Reading a nanobody interface on a GRAM domain protein

The starting design is a 118-residue nanobody that sits against the strands and loops of a GRAM domain-containing protein from Shewanella mangrovi, using its framework as well as its three CDR loops. Nothing here is measured in a lab: the structures are predicted, and each effect is judged by a computed interface score.

Target sequence: MNMELRDGEKIVKEGPANLQRGIEAVGGKLFLTTQRLVFTSHKFNVQTGSTNIEVKNIQSCQPRWTKFLGVIPLIPNSLAVLATDGKEYCFVLYGREKWAAEIEAQKNA

Starting nanobody: QVQLVESGGGLVQPGGSLRLSCVDSRSNIRIYILNWYRQAPGKERELVAALGPNGTTYYADSVKGRFTISRDNAKNTVYLQMRDLKPEDTAVYYCNLQNLFSPEESPWGQGTQVTVSS

Co-folded model of the target and the binder:
């Protein structure tokens, strides 16, 4: 699982994550860089499925419950990242409070 | 050490049955969301069945009434019972376990081939 950095871009934080996509959650790795939040999925021989969110386009991060089938709350360990275009990305994260703090720090850098 | 291993696939005639198994010796499946996916040649992977820790199940419309997901917590094993198999069910079947408390890169095994030929 690889990530290509842009000129001047540095990784600030990385770790395992699940991304909620409809009724399923997709496993992968989340990277926060000085420029963007990037999720790359581990899929069978498929390289599509990277999600890139420019940090300047992140409106807010909010705690959320992890949900089975997108609707049944299980445990409160997800972070919802709301983009300025109205899309919401829900990640299951280890240490979601620190992730939120680091994302806010990069937004304001 | 054994990781995620799918088994039980094979060649079967239409109308036949197979039971797929999935074992992960590293995992306590009681705290996982348990999934079966399939991928046919030239198609995207699709979720076929899911079982939550609370017992709630999901089935894709194409398999409802024919497939049953279950688990045996004592054997740490996930099953997919497939009945009334159709050529459209031909695919590689993968199980996937999602830990509710610690997200991980989701490992995938090589899967198990199911071929339904008339």

Numbering runs sequentially along each chain, not by an antibody scheme. The binder's CDR1 and CDR2 cover a hydrophobic patch formed by the target's Ile23, Phe68, Leu69, Ile72 and Leu74. The framework meets the target's Glu24 and Phe44, while CDR3 reaches from the target's Ala25 and Ile75 to its Val92, Leu93 and Tyr94. Each step alters the best design so far.

Step 1. In CDR2, Gly52 grazes the target's Phe68, and Tyr58 rests on the target's Ile23 and Leu69. What happens with G52A and Y58V?

Result: Predicted binding is much weaker, and the starting design stays. The model cannot place the variant confidently. Crowding at 52 or loss of the ring at 58 could be responsible.

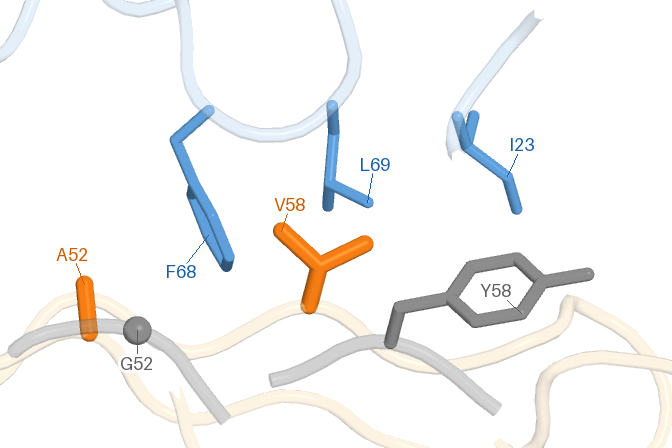
G52A and Y58V near the target's Ile23, Phe68 and Leu69, with old side chains gray, new ones orange and target residues blue. Each close-up shows one of several predicted models, with close polar atoms joined by dashes; the text goes by what most predictions agree on, which may be fewer bonds.

Step 2. Thr56 in CDR2 lies against the target's Phe68 and Ile72. In CDR3, Gln98 touches the target's Ala25 and hydrogen-bonds to its backbone, while Ser106 brushes the target's Gly27 and His42. How do T56G, Q98R and S106D fare?

Result: Predicted binding is about the same, and none is kept. Gly56 gives up most of the threonine's packing. Arg98 preserves the hydrogen bond and also reaches the target's Asn18 and Val26, and Asp106 bonds to the backbone of the target's Gly27. Gains and losses may cancel.

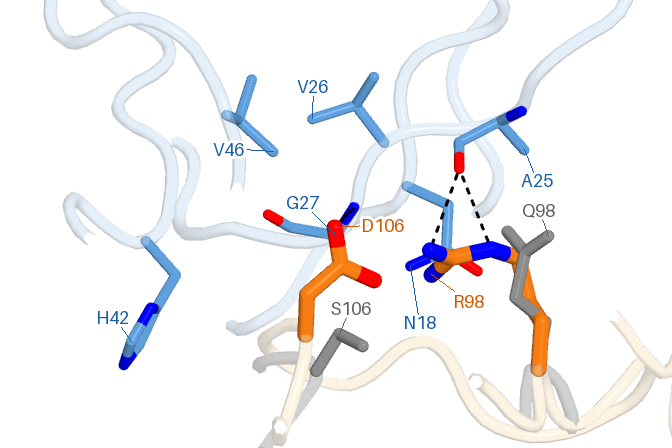
Q98R and S106D beside the target's Asn18, Ala25, Val26 and Gly27.

Step 3. Ile33 in CDR1 contacts the target's Phe68 and Leu74. In CDR3, Leu100 shares that leucine and makes a backbone hydrogen bond to the target's Asn77, and Ser102 skims the target's Tyr94. What follows from I33L, L100I and S102P?

Result: The variant is inferior by the score and is dropped. Its pose is uncertain, leaving no contacts to explain the loss. Altered branching or a stiffer loop might spoil the fit.

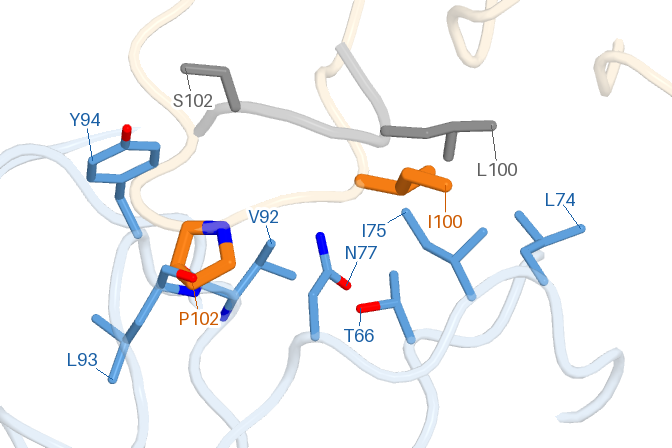
L100I and S102P, laid onto the earlier pose, near the target's Leu74, Ile75, Asn77 and Tyr94.

Step 4. Tyr58 and Leu100 still hold their original contacts, and Glu104 in CDR3 only just reaches the target's Pro16 and Asn18. What do Y58H, L100P and E104G do?

Result: Predicted binding is stronger, and all three are carried forward. His58 keeps the tyrosine's partners. Pro100 retains the leucine's contacts and adds the target's Ile75, while the backbone of Gly104 hydrogen-bonds to the target's Asn18 and His42. The binder's Pro103 leaves the target's Pro16 and Ala17. A rigid proline and a flexible glycine may together settle the loop, though neither is tested alone.

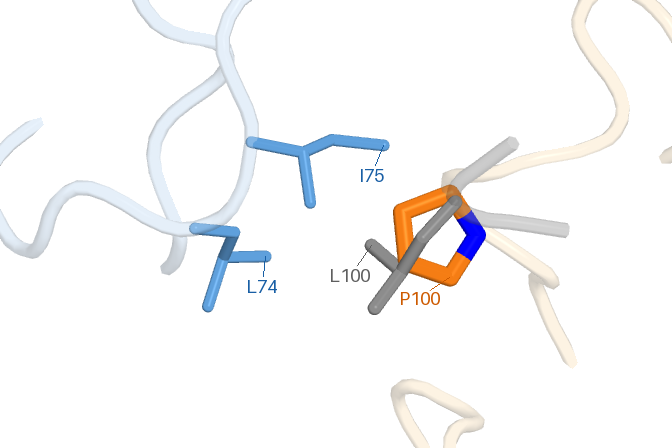
L100P beside the target's Leu74 and Ile75.

Step 5. In CDR3, Phe101 leans on the target's Ile75, Pro103 lies on the target's Val92, Leu93 and Tyr94, and Gly104 makes its two backbone bonds. What comes of F101L, P103W and G104S?

Result: The trio is expected to hurt badly and is discarded. No reliable pose emerges. Tryptophan may be too bulky for the proline's site, but the other substitutions could contribute.

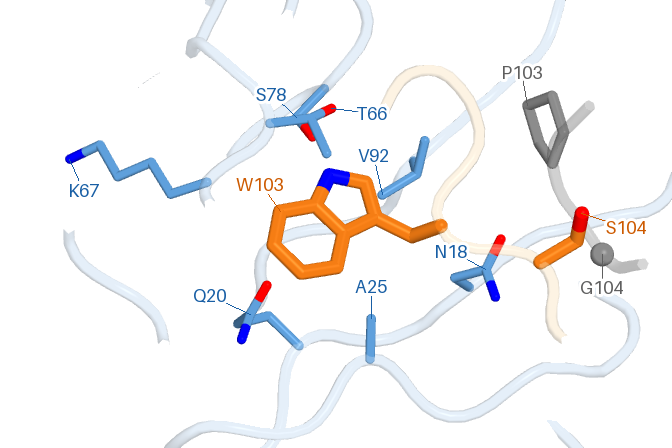
P103W and G104S, laid onto the earlier pose, near the target's Asn18, Ala25 and Val92.

Step 6. The binder's Phe101 has one packing partner, the target's Ile75. What if F101R is made alone?

Result: This design is superior by the score and becomes the best so far. Arg101 still touches that isoleucine, and the binder's Pro103 regains the target's Ala17. Arginine's long stem can plausibly supply the packing while its charged tip faces water, though the contacts do not fully explain the gain.

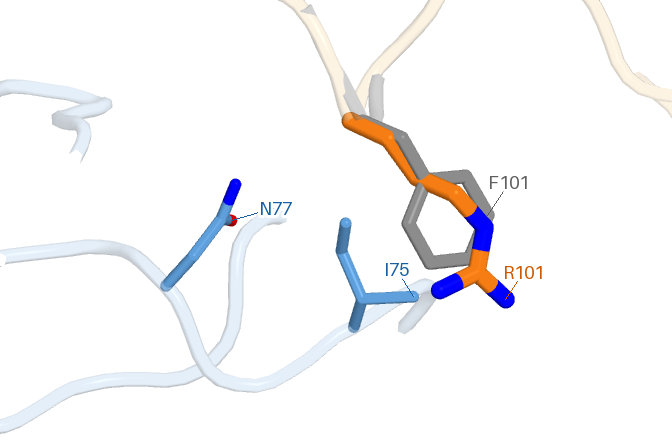
F101R with the target's Ile75 and Asn77.

Step 7. The binder's Ile33 sits against the target's Phe68 and Leu74. How does I33F change things?

Result: Predicted binding becomes far weaker, so isoleucine stays. Phe33 touches the same two residues, so the contacts alone give no explanation. Since leucine also appeared in a losing variant, the site may prefer isoleucine's particular shape.

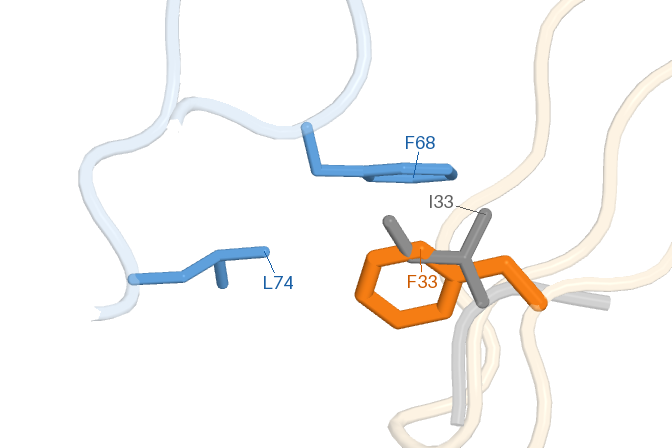
I33F against the target's Phe68 and Leu74.

Step 8. The binder's Pro103 now touches the target's Ala17, Val92, Leu93 and Tyr94, and the backbone of Gly104 bonds to the target's Asn18. What about P103F with G104R?

Result: By the score the pair is far inferior, and it is rejected. The model finds no dependable placement. As in step 5, an aromatic replaces the proline and the glycine gains a side chain, which may disrupt this turn.

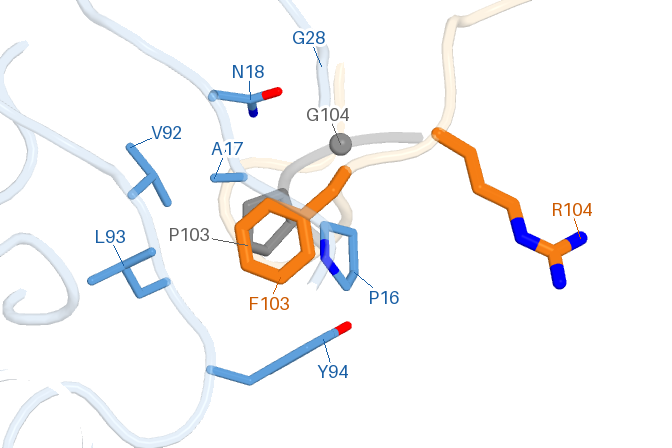
P103F and G104R near the target's Ala17, Asn18, Val92, Leu93 and Tyr94.

Step 9. In CDR2, Asn54 lightly touches the target's Ile72, and His58 spans the target's Ile23 and Leu69. Where do N54G and H58I lead?

Result: They are expected to hurt, and neither is kept. Gly54 has no consistent contact, and Ile58 holds only the leucine. The binder's Glu105 gains a backbone bond to the target's Asn18, but the framework's Tyr37 and Leu47 lose the target's Glu24. A ring at 58 may help seat the neighbouring framework.

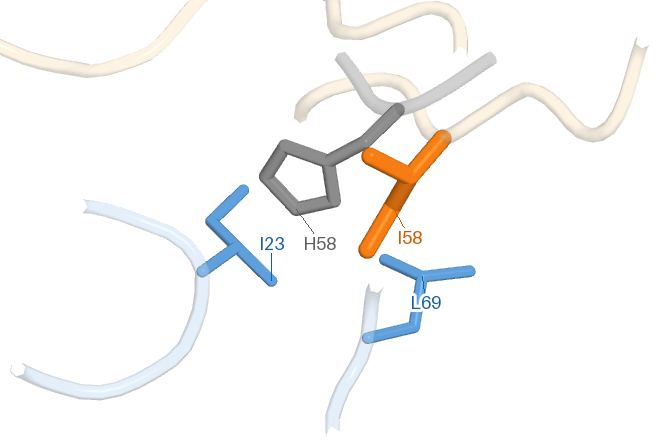
H58I beside the target's Ile23 and Leu69.

Step 10. Ala50 in CDR2 touches the target's Phe68. What is the effect of A50P?

Result: The score hardly moves, so alanine remains. Pro50 adds the target's Leu69, and the binder's Arg45 picks up the target's Lys43. Extra contacts evidently need not improve a prediction.

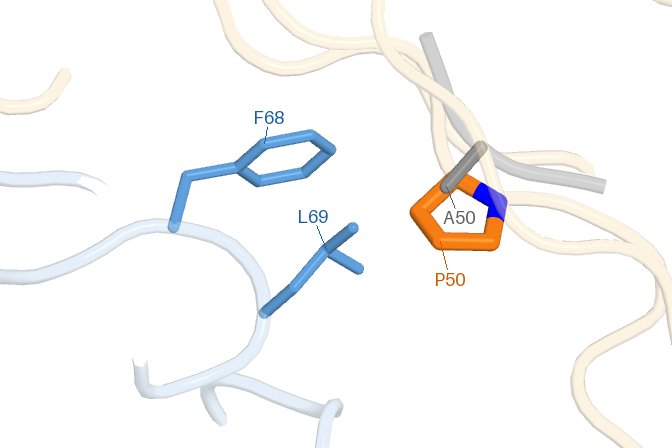
A50P with the target's Phe68 and Leu69.

Step 11. The binder's His58 covers the target's Ile23 and Leu69, and Gln98 hydrogen-bonds to the backbone of the target's Ala25. How do H58I and Q98M do together?

Result: A large drop in predicted binding rules them out. Ile58 again misses the target's Ile23, and Met98 touches the alanine without bonding to it. The framework's Arg45 and Tyr94 gain the target's Val46. The fall exceeds that of step 9, hinting that a hydrogen-bond donor at 98 matters.

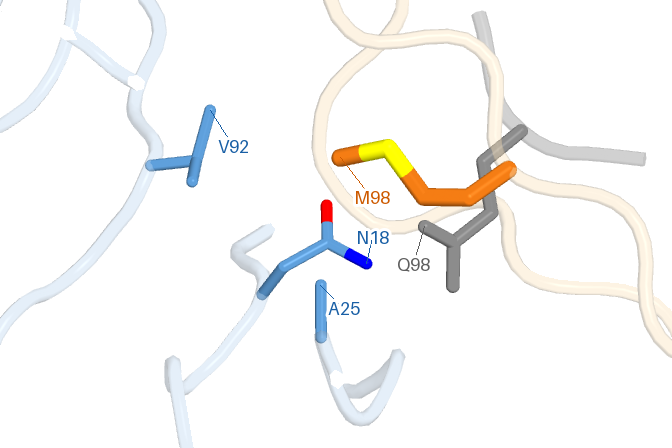
Q98M near the target's Asn18, Ala25 and Val92.

Step 12. The binder's Ala50 meets the target's Phe68, while Ser102 is only just in contact with the target's Tyr94. What do A50M and S102I bring?

Result: The pair is expected to help, and both enter the best design so far. Met50 extends to the target's Ile23, Ile102 grazes the target's Asn18 and Tyr94, and the binder's Glu105 now rests on the target's Gly27 and His42. Fuller hydrophobic packing or a small CDR3 adjustment could explain the gain.

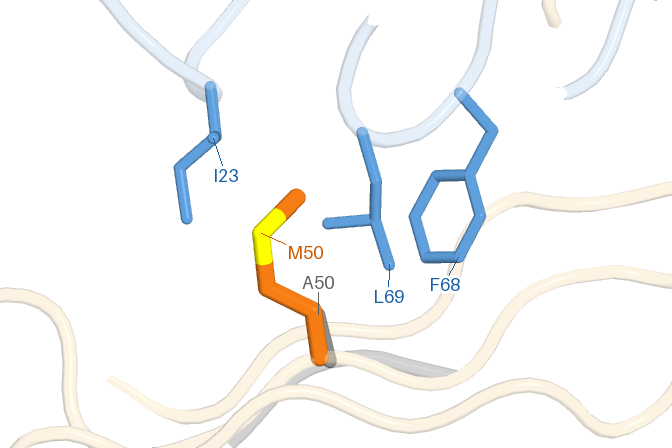
A50M among the target's Ile23, Phe68 and Leu69.

Step 13. Leu51 in CDR2 brushes the target's Phe68. In CDR3, Gly104 bonds to the target's Asn18, and Glu105 lies on the target's Gly27 and His42, hydrogen-bonding to the latter. What happens with L51H, G104A and E105P?

Result: Predicted binding is weaker, and the variant is set aside. His51 stays peripheral, Ala104 loses the backbone bond, and Pro105 makes no lasting contact. The binder's residues 101 to 103 gain some contacts, apparently too little to replace those polar links.

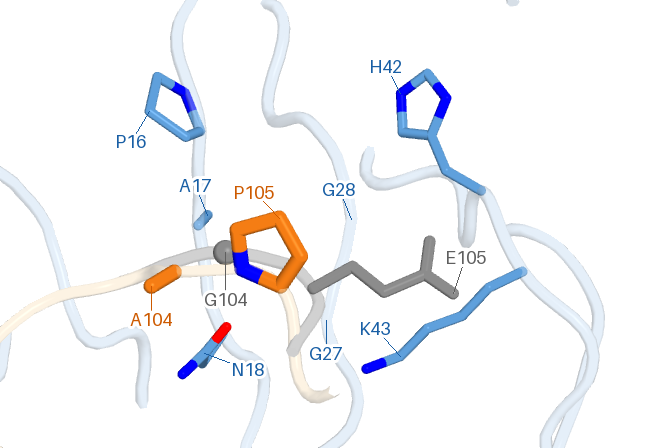
G104A and E105P near the target's Asn18, Gly27 and His42.

Step 14. The binder's His58 still contacts the target's Ile23 and Leu69. What does the reversion H58Y do?

Result: It is roughly neutral by the score, and histidine stays. Tyr58 has the same partners, and the binder's Gly104 adds a backbone bond with the target's Ala17. Either ring seems to serve, so step 4 probably owed its gain to the CDR3 substitutions.

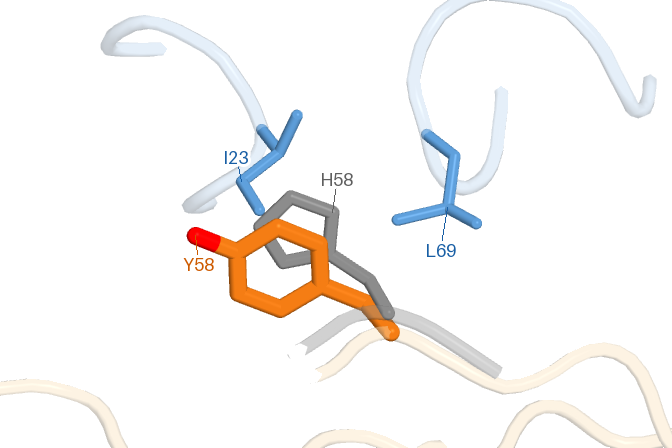
H58Y against the target's Ile23 and Leu69.

Step 15. The binder's Met50 touches the target's Ile23 and Phe68, and Glu105 engages the target's Gly27 and His42. How do M50A and E105D turn out?

Result: Stronger predicted binding makes this the best design so far. Ala50 keeps only the phenylalanine, and the binder's Pro103 loses the target's Ala17. Asp105 trades the glutamate's contacts for a backbone bond to the target's Asn18, while Gly104 again bonds to the target's His42. The shorter acid may let the loop lie better, and methionine at 50 appears dispensable.

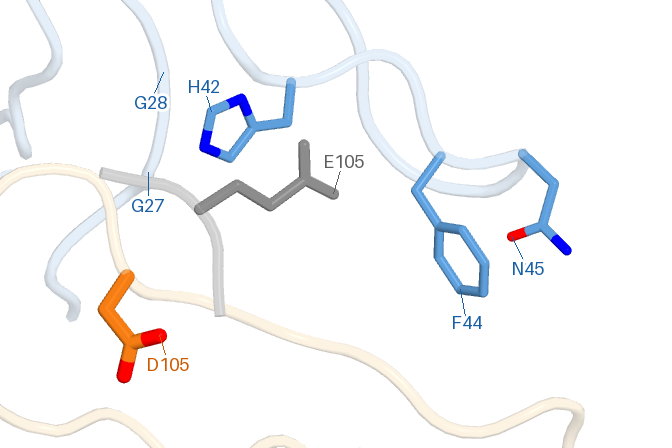
E105D near the target's Gly27, His42 and Phe44.

Step 16. The binder's Thr56 rests on the target's Phe68 and Ile72, and Ser106 skims the target's Asn18 and Gly27. What follows from T56V and S106P?

Result: The design is inferior by the score and is not kept. Val56 has the threonine's partners, while Pro106 has no stable one. The backbone bonds from Gly104 to the target's His42 and from Asp105 to the target's Asn18 disappear, suggesting that proline distorts this stretch.

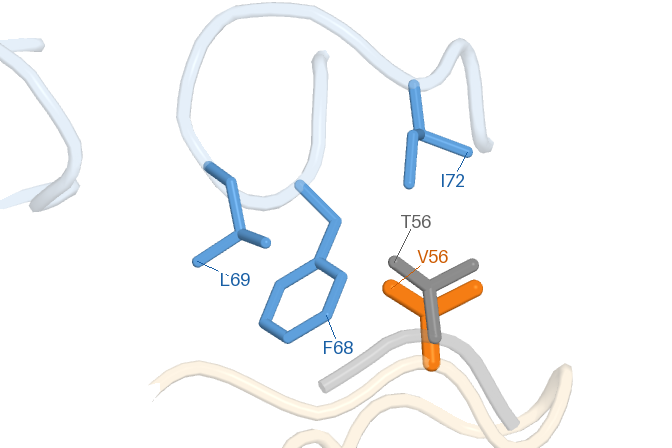
T56V beside the target's Phe68, Leu69 and Ile72.

Step 17. The binder's Gly52 grazes the target's Phe68, Pro100 holds the target's Leu74, Ile75 and Asn77, and Ser106 remains at the edge. What do G52S, P100L and S106G do?

Result: They are expected to hurt severely and are dropped. The pose shifts: Ser52 presses on the target's Phe68, Leu100 moves to the target's Ala25 and Thr66 while keeping its backbone bond, and Gly106 loses touch. The binder's Ile33 and Pro53 both leave the target's Leu74. Leucine at 100 was tolerated at the start, so crowding at 52, also suspected in step 1, is a plausible cause.

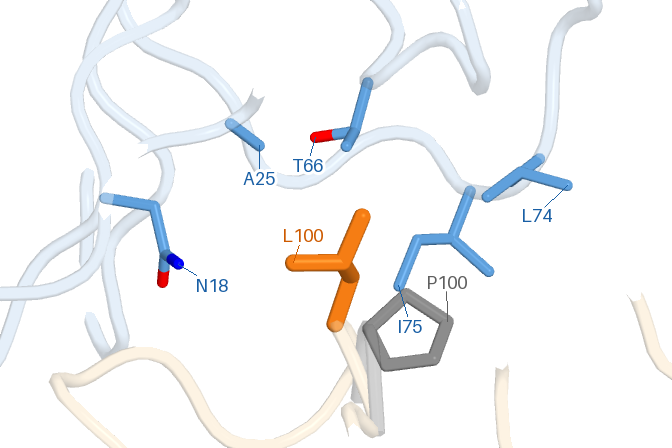
P100L near the target's Ala25, Thr66, Leu74 and Ile75.

The best design overall comes from step 15 and carries Y58H, L100P, F101R, S102I, E104G and E105D. Its modelled interface is confident, and its predicted binding is far stronger than the starting design's.

Final nanobody: QVQLVESGGGLVQPGGSLRLSCVDSRSNIRIYILNWYRQAPGKERELVAALGPNGTTHYADSVKGRFTISRDNAKNTVYLQMRDLKPEDTAVYYCNLQNPRIPGDSPWGQGTQVTVSS

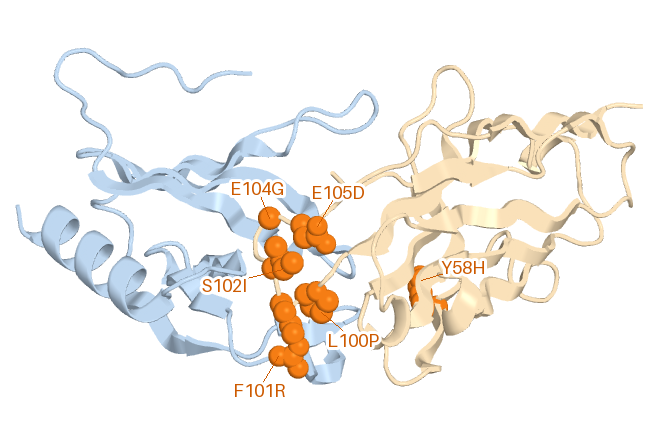
The final complex, with the target pale blue, the binder pale orange and side chains that differ from the start as orange spheres.

What does this target want from a binder? Over its hydrophobic patch, the predictions favor a close fit: isoleucine at binder position 33, glycine at 52 and a histidine or tyrosine ring at 58, supported by Pro53 and Thr56, with more latitude at 50. In the framework, Tyr37 and Leu47 hold the target's Glu24, and Trp108 covers the target's Phe44.

In CDR3, the predictions favor a hydrogen-bond donor at 98, Pro100 and Arg101 against the target's Ile75, and Pro103 on the target's residues 92 to 94. The binder's Gly104 and Asp105 present backbone to the target's Asn18 and His42. The clearest thing to avoid is phenylalanine at 33. Side chains at 52, valine or isoleucine at 58, aromatics at 103, replacing Gly104, and proline at 102, 105 or 106 also look unfavorable, though each was tried only alongside other substitutions.